# Side-chain changes in a minibinder against Immunity protein 8

Target, Immunity protein 8 from Chryseobacterium: MKDFKVVFPSGYSVNDYYNDNIDLNIILPSGTVFFSTFFTIINVKNFIDEDDTGYFWSTDMLIVKDLKKETIKNVIFKMIKDGYLGSACTEIGKIQEIFCDIRDFSDIVSDI

Starting minibinder, 73 residues: MEVTEEDIEKALAHAKRRFYINRRKYGGDIEESDVIFYIKFSNGKFKVEAYVIDEDGEEVELFTVIIPLDRLR

A model of the two together, with the target as the first chain:
């Protein structure tokens, strides 16, 4: 199956599924680790309104309908299927480099 | 390839951006000027660790971000 695992580096700290953002690592069976931040539309709007610059930026930003774990999982699955993971997210390294004392994909406990 | 001061400044800017985006999750009373950013470079990547000092004088980690050099160029 199209396996991947998700780790929330700062925990799953979502207060409002429809107005928040969350950082995540996406881990592939190959041991490659990607980074992304998922934002909701309302959250992005709030950042734009907070700042006088008229724009909002973040590296590796994905805008999603909500931050339910189910939605996050489905979005990641679609990005992998469509071939967009490497374009939309930053490859930050391998499991052994990113996670202390973890040897391979099978040792990762997914947060989703 | 040699790491430049500009590369370090960009890596720091990314970490500060991560702080700004997440700031409310730290209780809302921490300012960027309260944060100590520690920057290391190895294996083609910056590792930027962000800390605050608590009332007992102990470092408390807020987050760590990893930024590949080629992402900054």
């Amino acid at each position: 199956m199209k396996d991947f695992k998700v780790v929330f580096p700062s925990g799953y700290s979502v207060n409002d599924y429809y107005n928040d953002n969350i950082d995540l690592n996406i881990i592939l069976p190959s041991g490659t680790v990607f980074f992304s931040t998922f934002f909701t539309i309302i959250n992005v709007k709030n950042f734009i309104d907070e700042d006088d610059t008229g724009y909002f930026w973040s590296t590796d930003m994905l805008i999603v309908k909500d931050l339910k774990k189910e939605t996050i999982k489905n979005v990641i699955f679609k990005m992998i299927k469509d071939g967009y993971l490497g374009s939309a997210c930053t490859e930050i390294g391998k499991i052994q480099e990113i996670f202390c004392d973890i040897r391979d994909f099978s040792d990762i406990v997914s947060d989703i | 390839m040699e790491v430049t001061e500009e590369d370090i400044e960009k890596a720091l800017a990314h970490a500060k951006r991560r702080f700004y985006i997440n700031r409310r999750k730290y209780g809302g009373d921490i300012e960027e000027s309260d944060v100590i950013f520690y920057i290391k470079f190895s294996n083609g990547k910056f590792k930027v660790e962000a800390y605050v000092i608590d009332e007992d004088g102990e470092e408390v980690e807020l987050f760590t971000v990893i930024i590949p050099l080629d992402r900054l160029r």

The target site combines an aromatic patch (F35, F39, F47, F56, W57) with acidic residues (D20, D23, E50, D60, E97). The binder's first helix covers the aromatic patch, while two strands and a loop reach target T90, I92, E97 and D60. All structures and binding outcomes here come from computation, not experiment.

## Round 1: Y to F at position 20, I to F at position 66

Binder Y20 rests on target F47, and binder I66 on target I92. Introducing phenylalanine at both positions leaves predicted affinity about unchanged, so the starting design remains the current lead. F20 keeps its contact and F66 also reaches target I98, without a clear net benefit.

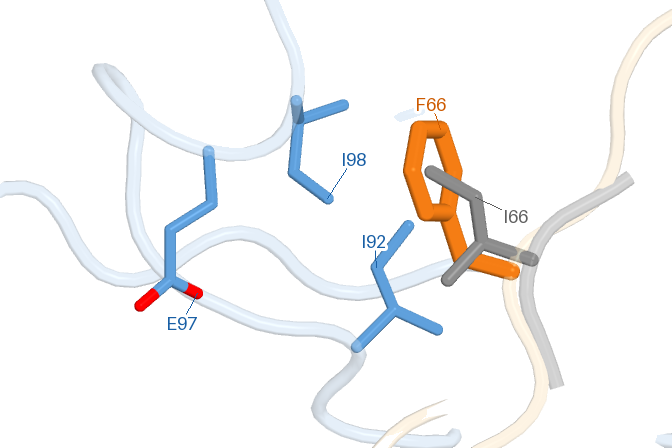
I to F at position 66 near target I92, E97 and I98, with the old side chain gray, the new one orange and target residues blue. Throughout, dashed lines are the polar contacts of just the one model drawn; a bond that most other predictions lack is treated as absent in the text.

## Round 2: R to A at position 17, Y to H at position 20, R to Y at position 23, R to E at position 71

Binder R17 contacts target F56 and W57, and Y20 contacts target F47, while R23 and R71 form salt bridges with target E50 and D60. For predicted binding, these changes are very harmful. No reliable complex emerges, plausibly because three positive charges are lost beside an acidic surface.

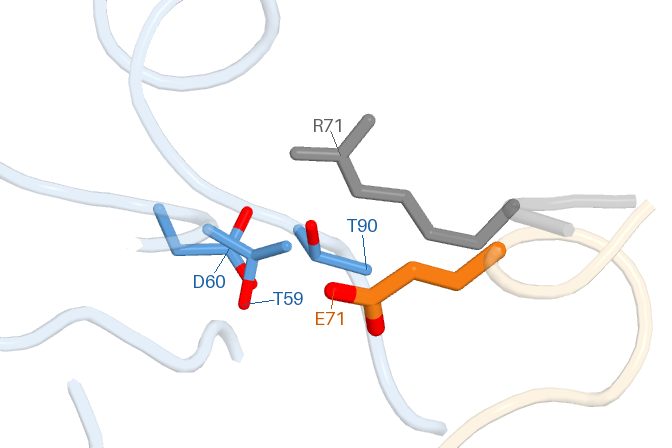
R to E at position 71 near target T59, D60 and T90.

## Round 3: R to Y at position 18, P to K at position 68

Binder R18 pairs with target D23 and lies against target F35, while binder P68 rests on target T90. The changes are expected to weaken binding greatly. The variant cannot be placed with confidence, and either a lost salt bridge or disturbed strand packing could be responsible.

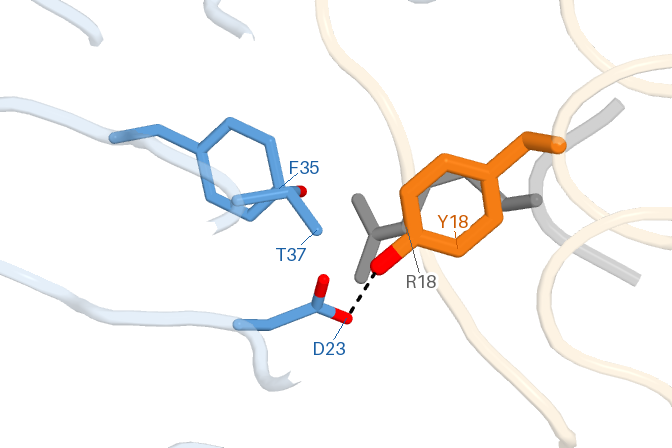
R to Y at position 18 near target D23, F35 and T37.

## Round 4: R to N at position 18, R to Q at position 71

Consider neutral amides in place of binder R18 and R71, which pair with target D23 and D60. Relative to the current lead, predicted affinity is sharply lowered. The binding geometry becomes uncertain, perhaps because shorter, uncharged side chains cannot replace those salt bridges.

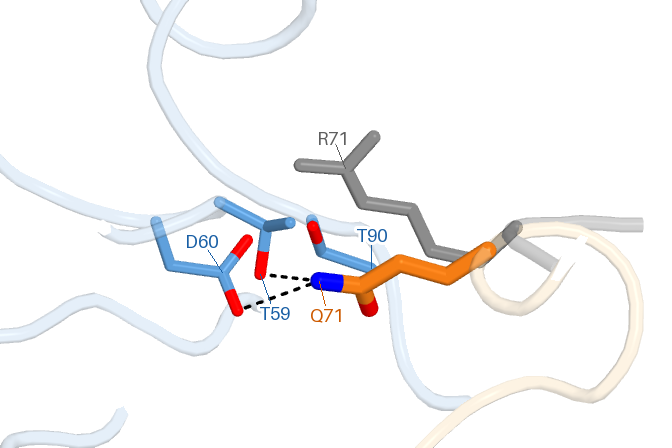
R to Q at position 71 near target T59, D60 and T90.

## Round 5: R to H at position 17, S to E at position 42, I to F at position 66, R to K at position 71

Binder R17 touches target F56 and W57, I66 touches target I92, and R71 engages target D60 and T90. Binder S42 has no steady partner. The set registers a predicted affinity gain and becomes the current lead.

H17 lies against target W57 and hydrogen-bonds to its backbone and side chain. F66 spans target I92 and I98, and K71 keeps the salt bridge while touching target T59. A better fit around W57 may contribute, but no change is isolated.

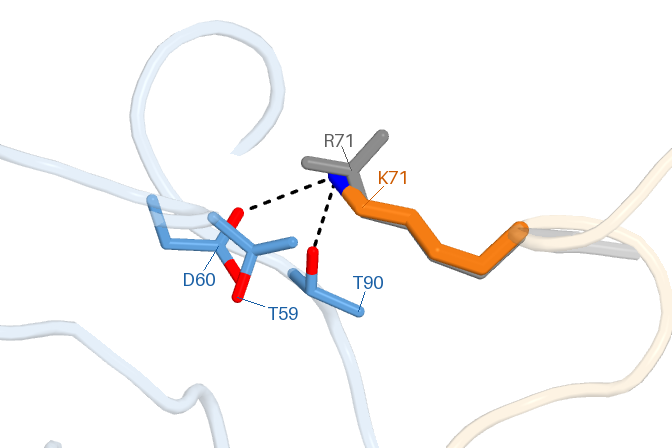
R to K at position 71 near target T59, D60 and T90.

## Round 6: R to Q at position 23, K to G at position 71

Binder R23 pairs with target E50, and K71 contacts target T59, D60 and T90. The computed effect of replacing both is strongly unfavorable. No dependable bound arrangement appears, possibly because attraction to the acidic site weakens.

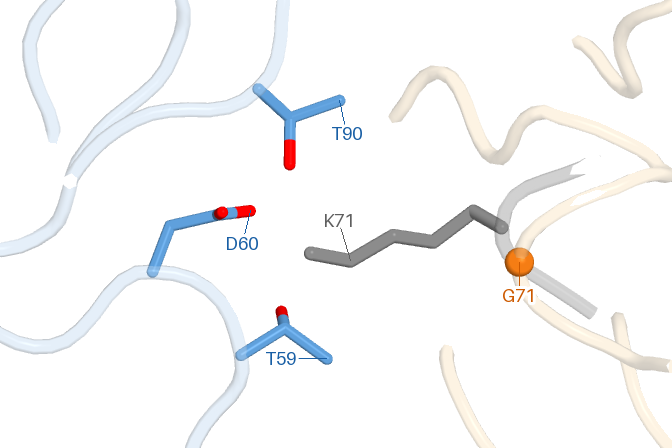
K to G at position 71 near target T59, D60 and T90.

## Round 7: R to Y at position 18, N to R at position 22, R to E at position 23, K to R at position 71

Binder R18, R23 and K71 pair with target D23, E50 and D60 respectively, while N22 grazes target N21 and D23. Introducing these changes decreases predicted affinity.

Y18 hydrogen-bonds to target D23, R22 reaches target Y12, and R71 keeps the salt bridge, but E23 has no steady partner. The charge pairs lost at binder positions 18 and 23, along with that between binder K45 and target E97, probably outweigh the new contacts.

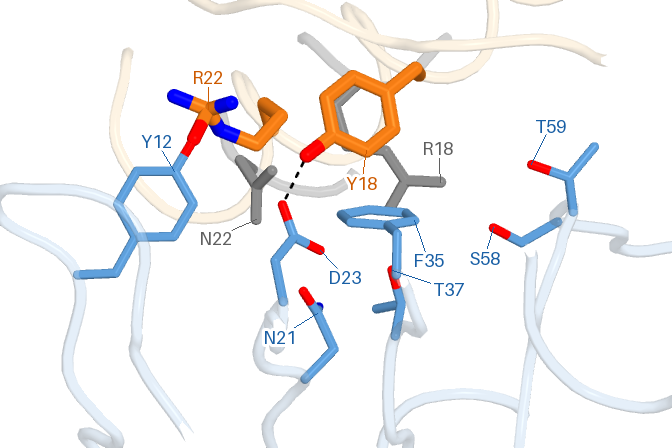
R to Y at position 18 and N to R at position 22 near target Y12, N21, D23 and F35.

## Round 8: I to L at position 21, K to R at position 45

Binder I21 sits against target F39 and F56, while K45 lies along target I92 and I98 and pairs with target E97. For modelled binding, the changes are harmful. L21 adds target F47, and R45 keeps the salt bridge and gains backbone hydrogen bonds but loses its nonpolar packing. The contacts do not clearly explain the decline.

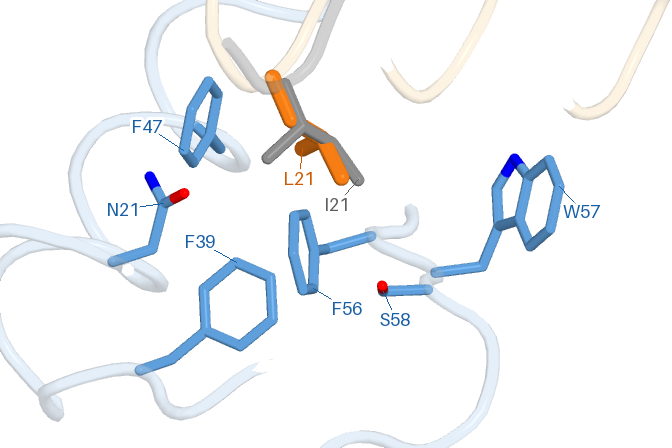
I to L at position 21 near target F39, F47 and F56.

## Round 9: H to L at position 14, L to F at position 62

In the current lead, H14 rests on target W57 and L62 only brushes target S10. The changes are expected to improve binding, and both are carried forward. Each new residue keeps the same partner, while binder R18 and K25 gain packing against target T37 and N21. Nonpolar leucine may suit the tryptophan ring better, although its effect is not isolated.

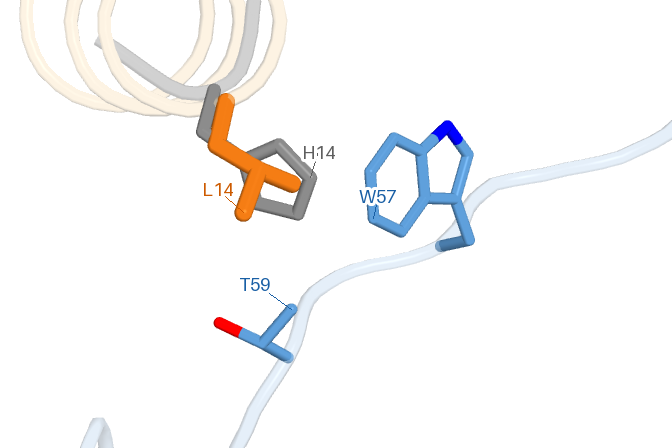
H to L at position 14 near target W57 and T59.

## Round 10: R to V at position 23, Y to L at position 26, F to S at position 62, K to Q at position 71

Binder R23 pairs with target E50, Y26 hydrogen-bonds to target S10, F62 skims that serine, and K71 now rests on target T90. With all four replaced, predicted affinity is lowered relative to the current lead.

None of the new residues makes a firm contact, and binder R18 loses its links to target D23 and T37. Reduced positive charge and this indirect disruption may both matter.

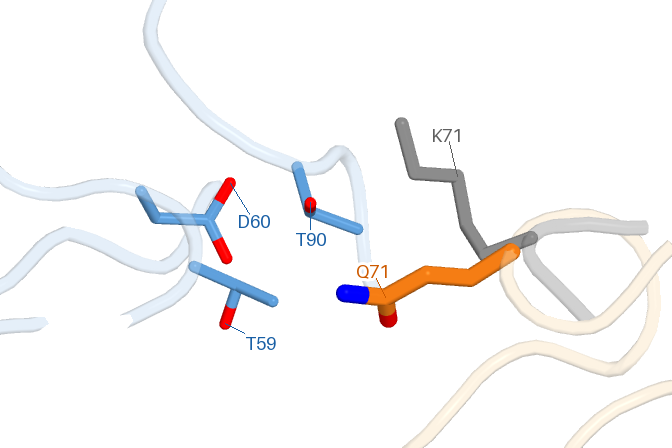
K to Q at position 71 near target T59, D60 and T90.

## Round 11: N to D at position 43, P to D at position 68

Binder N43 touches target E97, and P68 lies against target T90 and I92. The pair registers a large predicted affinity loss. Neither aspartate holds a contact. Target E97 probably repels D43, while D68 puts a charge where proline supplies nonpolar packing.

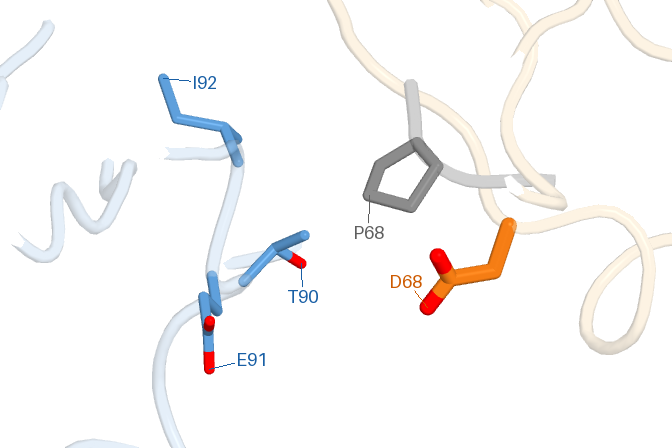
P to D at position 68 near target T90, E91 and I92.

## Round 12: Y to R at position 20, K to R at position 71

Binder Y20 leans on target F47, and K71 on target T90. Arginine at both positions is computed to be unfavorable. R71 engages target T59, D60 and T90, but R20 finds no steady partner, and binder N22 loses its hydrogen bond to target D23. Losing the aromatic contact may cost more than the restored salt bridge returns.

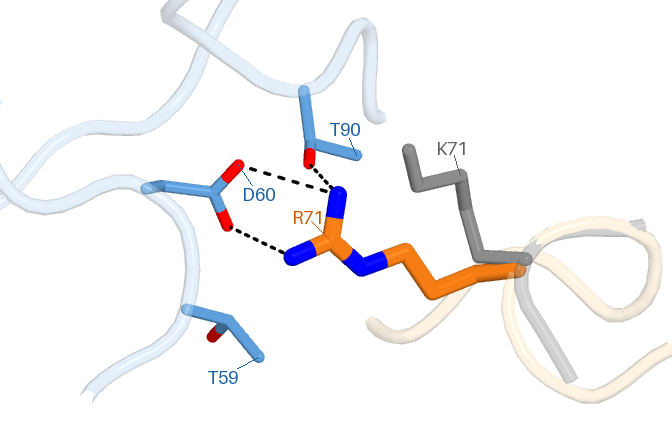
K to R at position 71 near target T59, D60 and T90.

## Round 13: I to W at position 21, Y to K at position 26, K to R at position 45, P to D at position 68

Binder I21 contacts target F39 and F56, Y26 target S10, K45 target I92 and E97, and P68 target T90 and I92. Introducing the changes greatly decreases predicted affinity and leaves no trustworthy complex. Tryptophan may crowd the aromatic patch, but R45 and D68 also appear in earlier weaker variants.

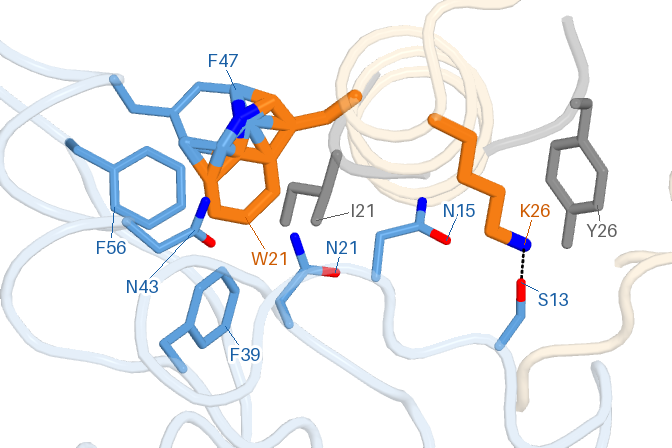
I to W at position 21 and Y to K at position 26 near target S13, F39, F47 and F56.

## Round 14: H to V at position 17, R to W at position 18

Binder H17 hydrogen-bonds to target W57, while R18 engages target D23, F35, T37 and S58. For predicted binding, replacing them is severely harmful. The binder's placement becomes unreliable, plausibly because valine's side chain cannot hydrogen-bond and tryptophan cannot form a salt bridge.

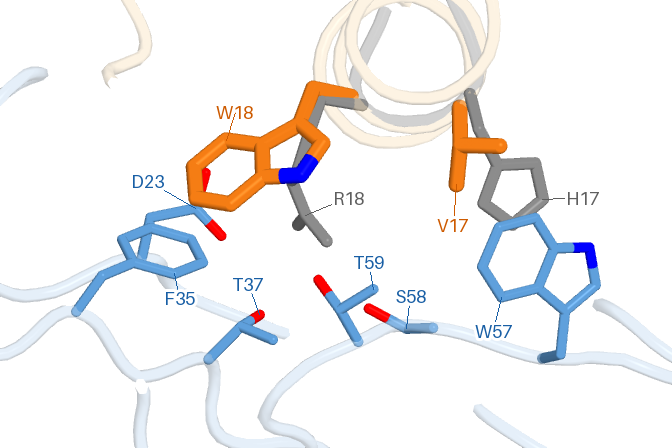
R to W at position 18 and H to V at position 17, overlaid on the earlier design's pose, near target D23, F35 and W57.

## Round 15: R to K at position 23, F to L at position 62

Binder R23 pairs with target E50, and F62 makes only glancing contact with target S10. The changes are expected to improve binding, and the variant becomes the current lead.

K23 stays positive but has no steady contact, the restored L62 remains peripheral, and binder K25 gains a hydrogen bond to target S13. With a salt bridge lost, the contacts offer no clear explanation for the gain.

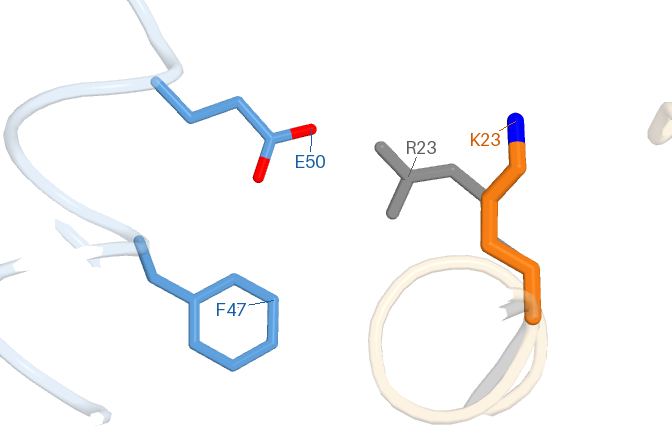
R to K at position 23 near target F47 and E50.

## Round 16: I to N at position 21, K to L at position 71

Consider replacing binder I21, which sits against target F39 and F56, and K71, which now scarcely reaches target T90. Predicted affinity falls far below that of the current lead. No convincing complex forms, and a polar amide facing the phenylalanines is a likely cause, though the lost charge may contribute.

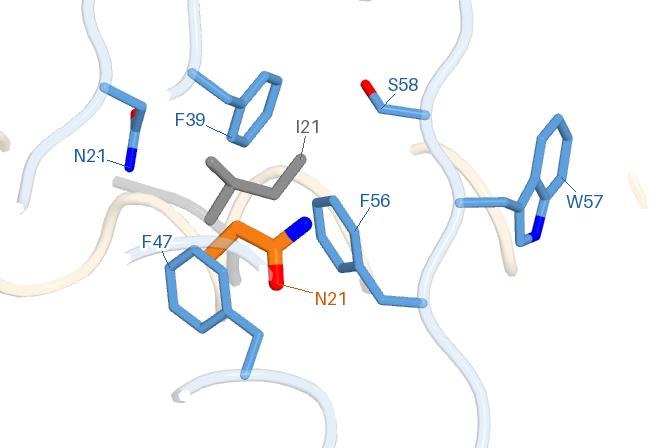
I to N at position 21 near target F39, F47 and F56.

## Round 17: Y to F at position 20, K to T at position 45

Binder Y20 touches target F47, while K45 lies along target I92 and pairs with target E97. The changes register a large predicted affinity loss.

F20 contacts target F47 and F56, but T45 only grazes target I92, and binder N43 also loses target E97. Because F20 appears tolerated in round 1, removal of the long, charged lysine is the likelier cause.

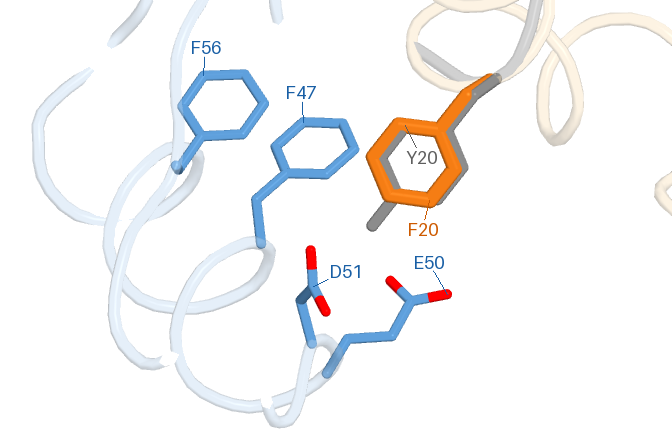
Y to F at position 20 near target F47, E50, D51 and F56.

## The final design and what the target favors

The best design comes from round 15 and is predicted to bind far better than the start. It carries H to L at position 14, R to H at position 17, R to K at position 23, S to E at position 42, I to F at position 66 and R to K at position 71.

Final sequence: MEVTEEDIEKALALAKHRFYINKRKYGGDIEESDVIFYIKFENGKFKVEAYVIDEDGEEVELFTVFIPLDKLR

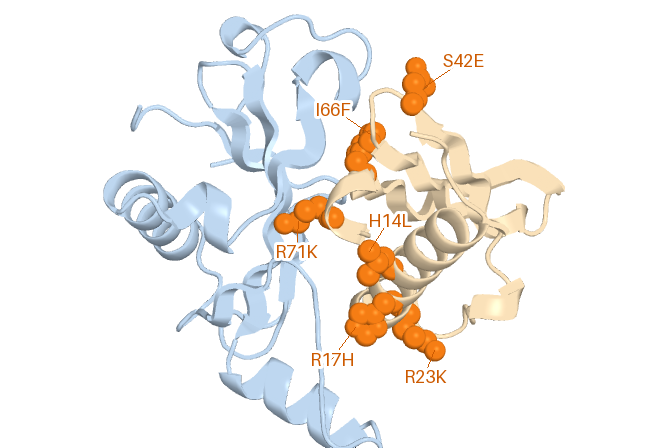
The final complex, with the target pale blue, the binder pale orange and side chains that differ from the start as orange spheres.

The predictions favor a helix that fits the aromatic patch, with binder L14 and H17 against target W57, an aromatic ring at position 20 against target F47, and isoleucine at position 21 against target F39 and F56. Beside this core they favor charged and polar residues: binder R18 and N22 engage target D23, and binder K25 pairs with target D20.

On the strands, they favor nonpolar F66 and P68 around target I92, with binder K45 and the neutral loop residue N43 beside target E97. Every lead also keeps a positive residue at positions 23 and 71, even without a steady salt bridge.

The predictions disfavor replacing binder R18, a polar or very bulky residue at position 21, a short side chain at position 45, a charge at position 68, and acidic residues facing the target's own. Because changes always come in groups, these preferences are inferences about individual positions.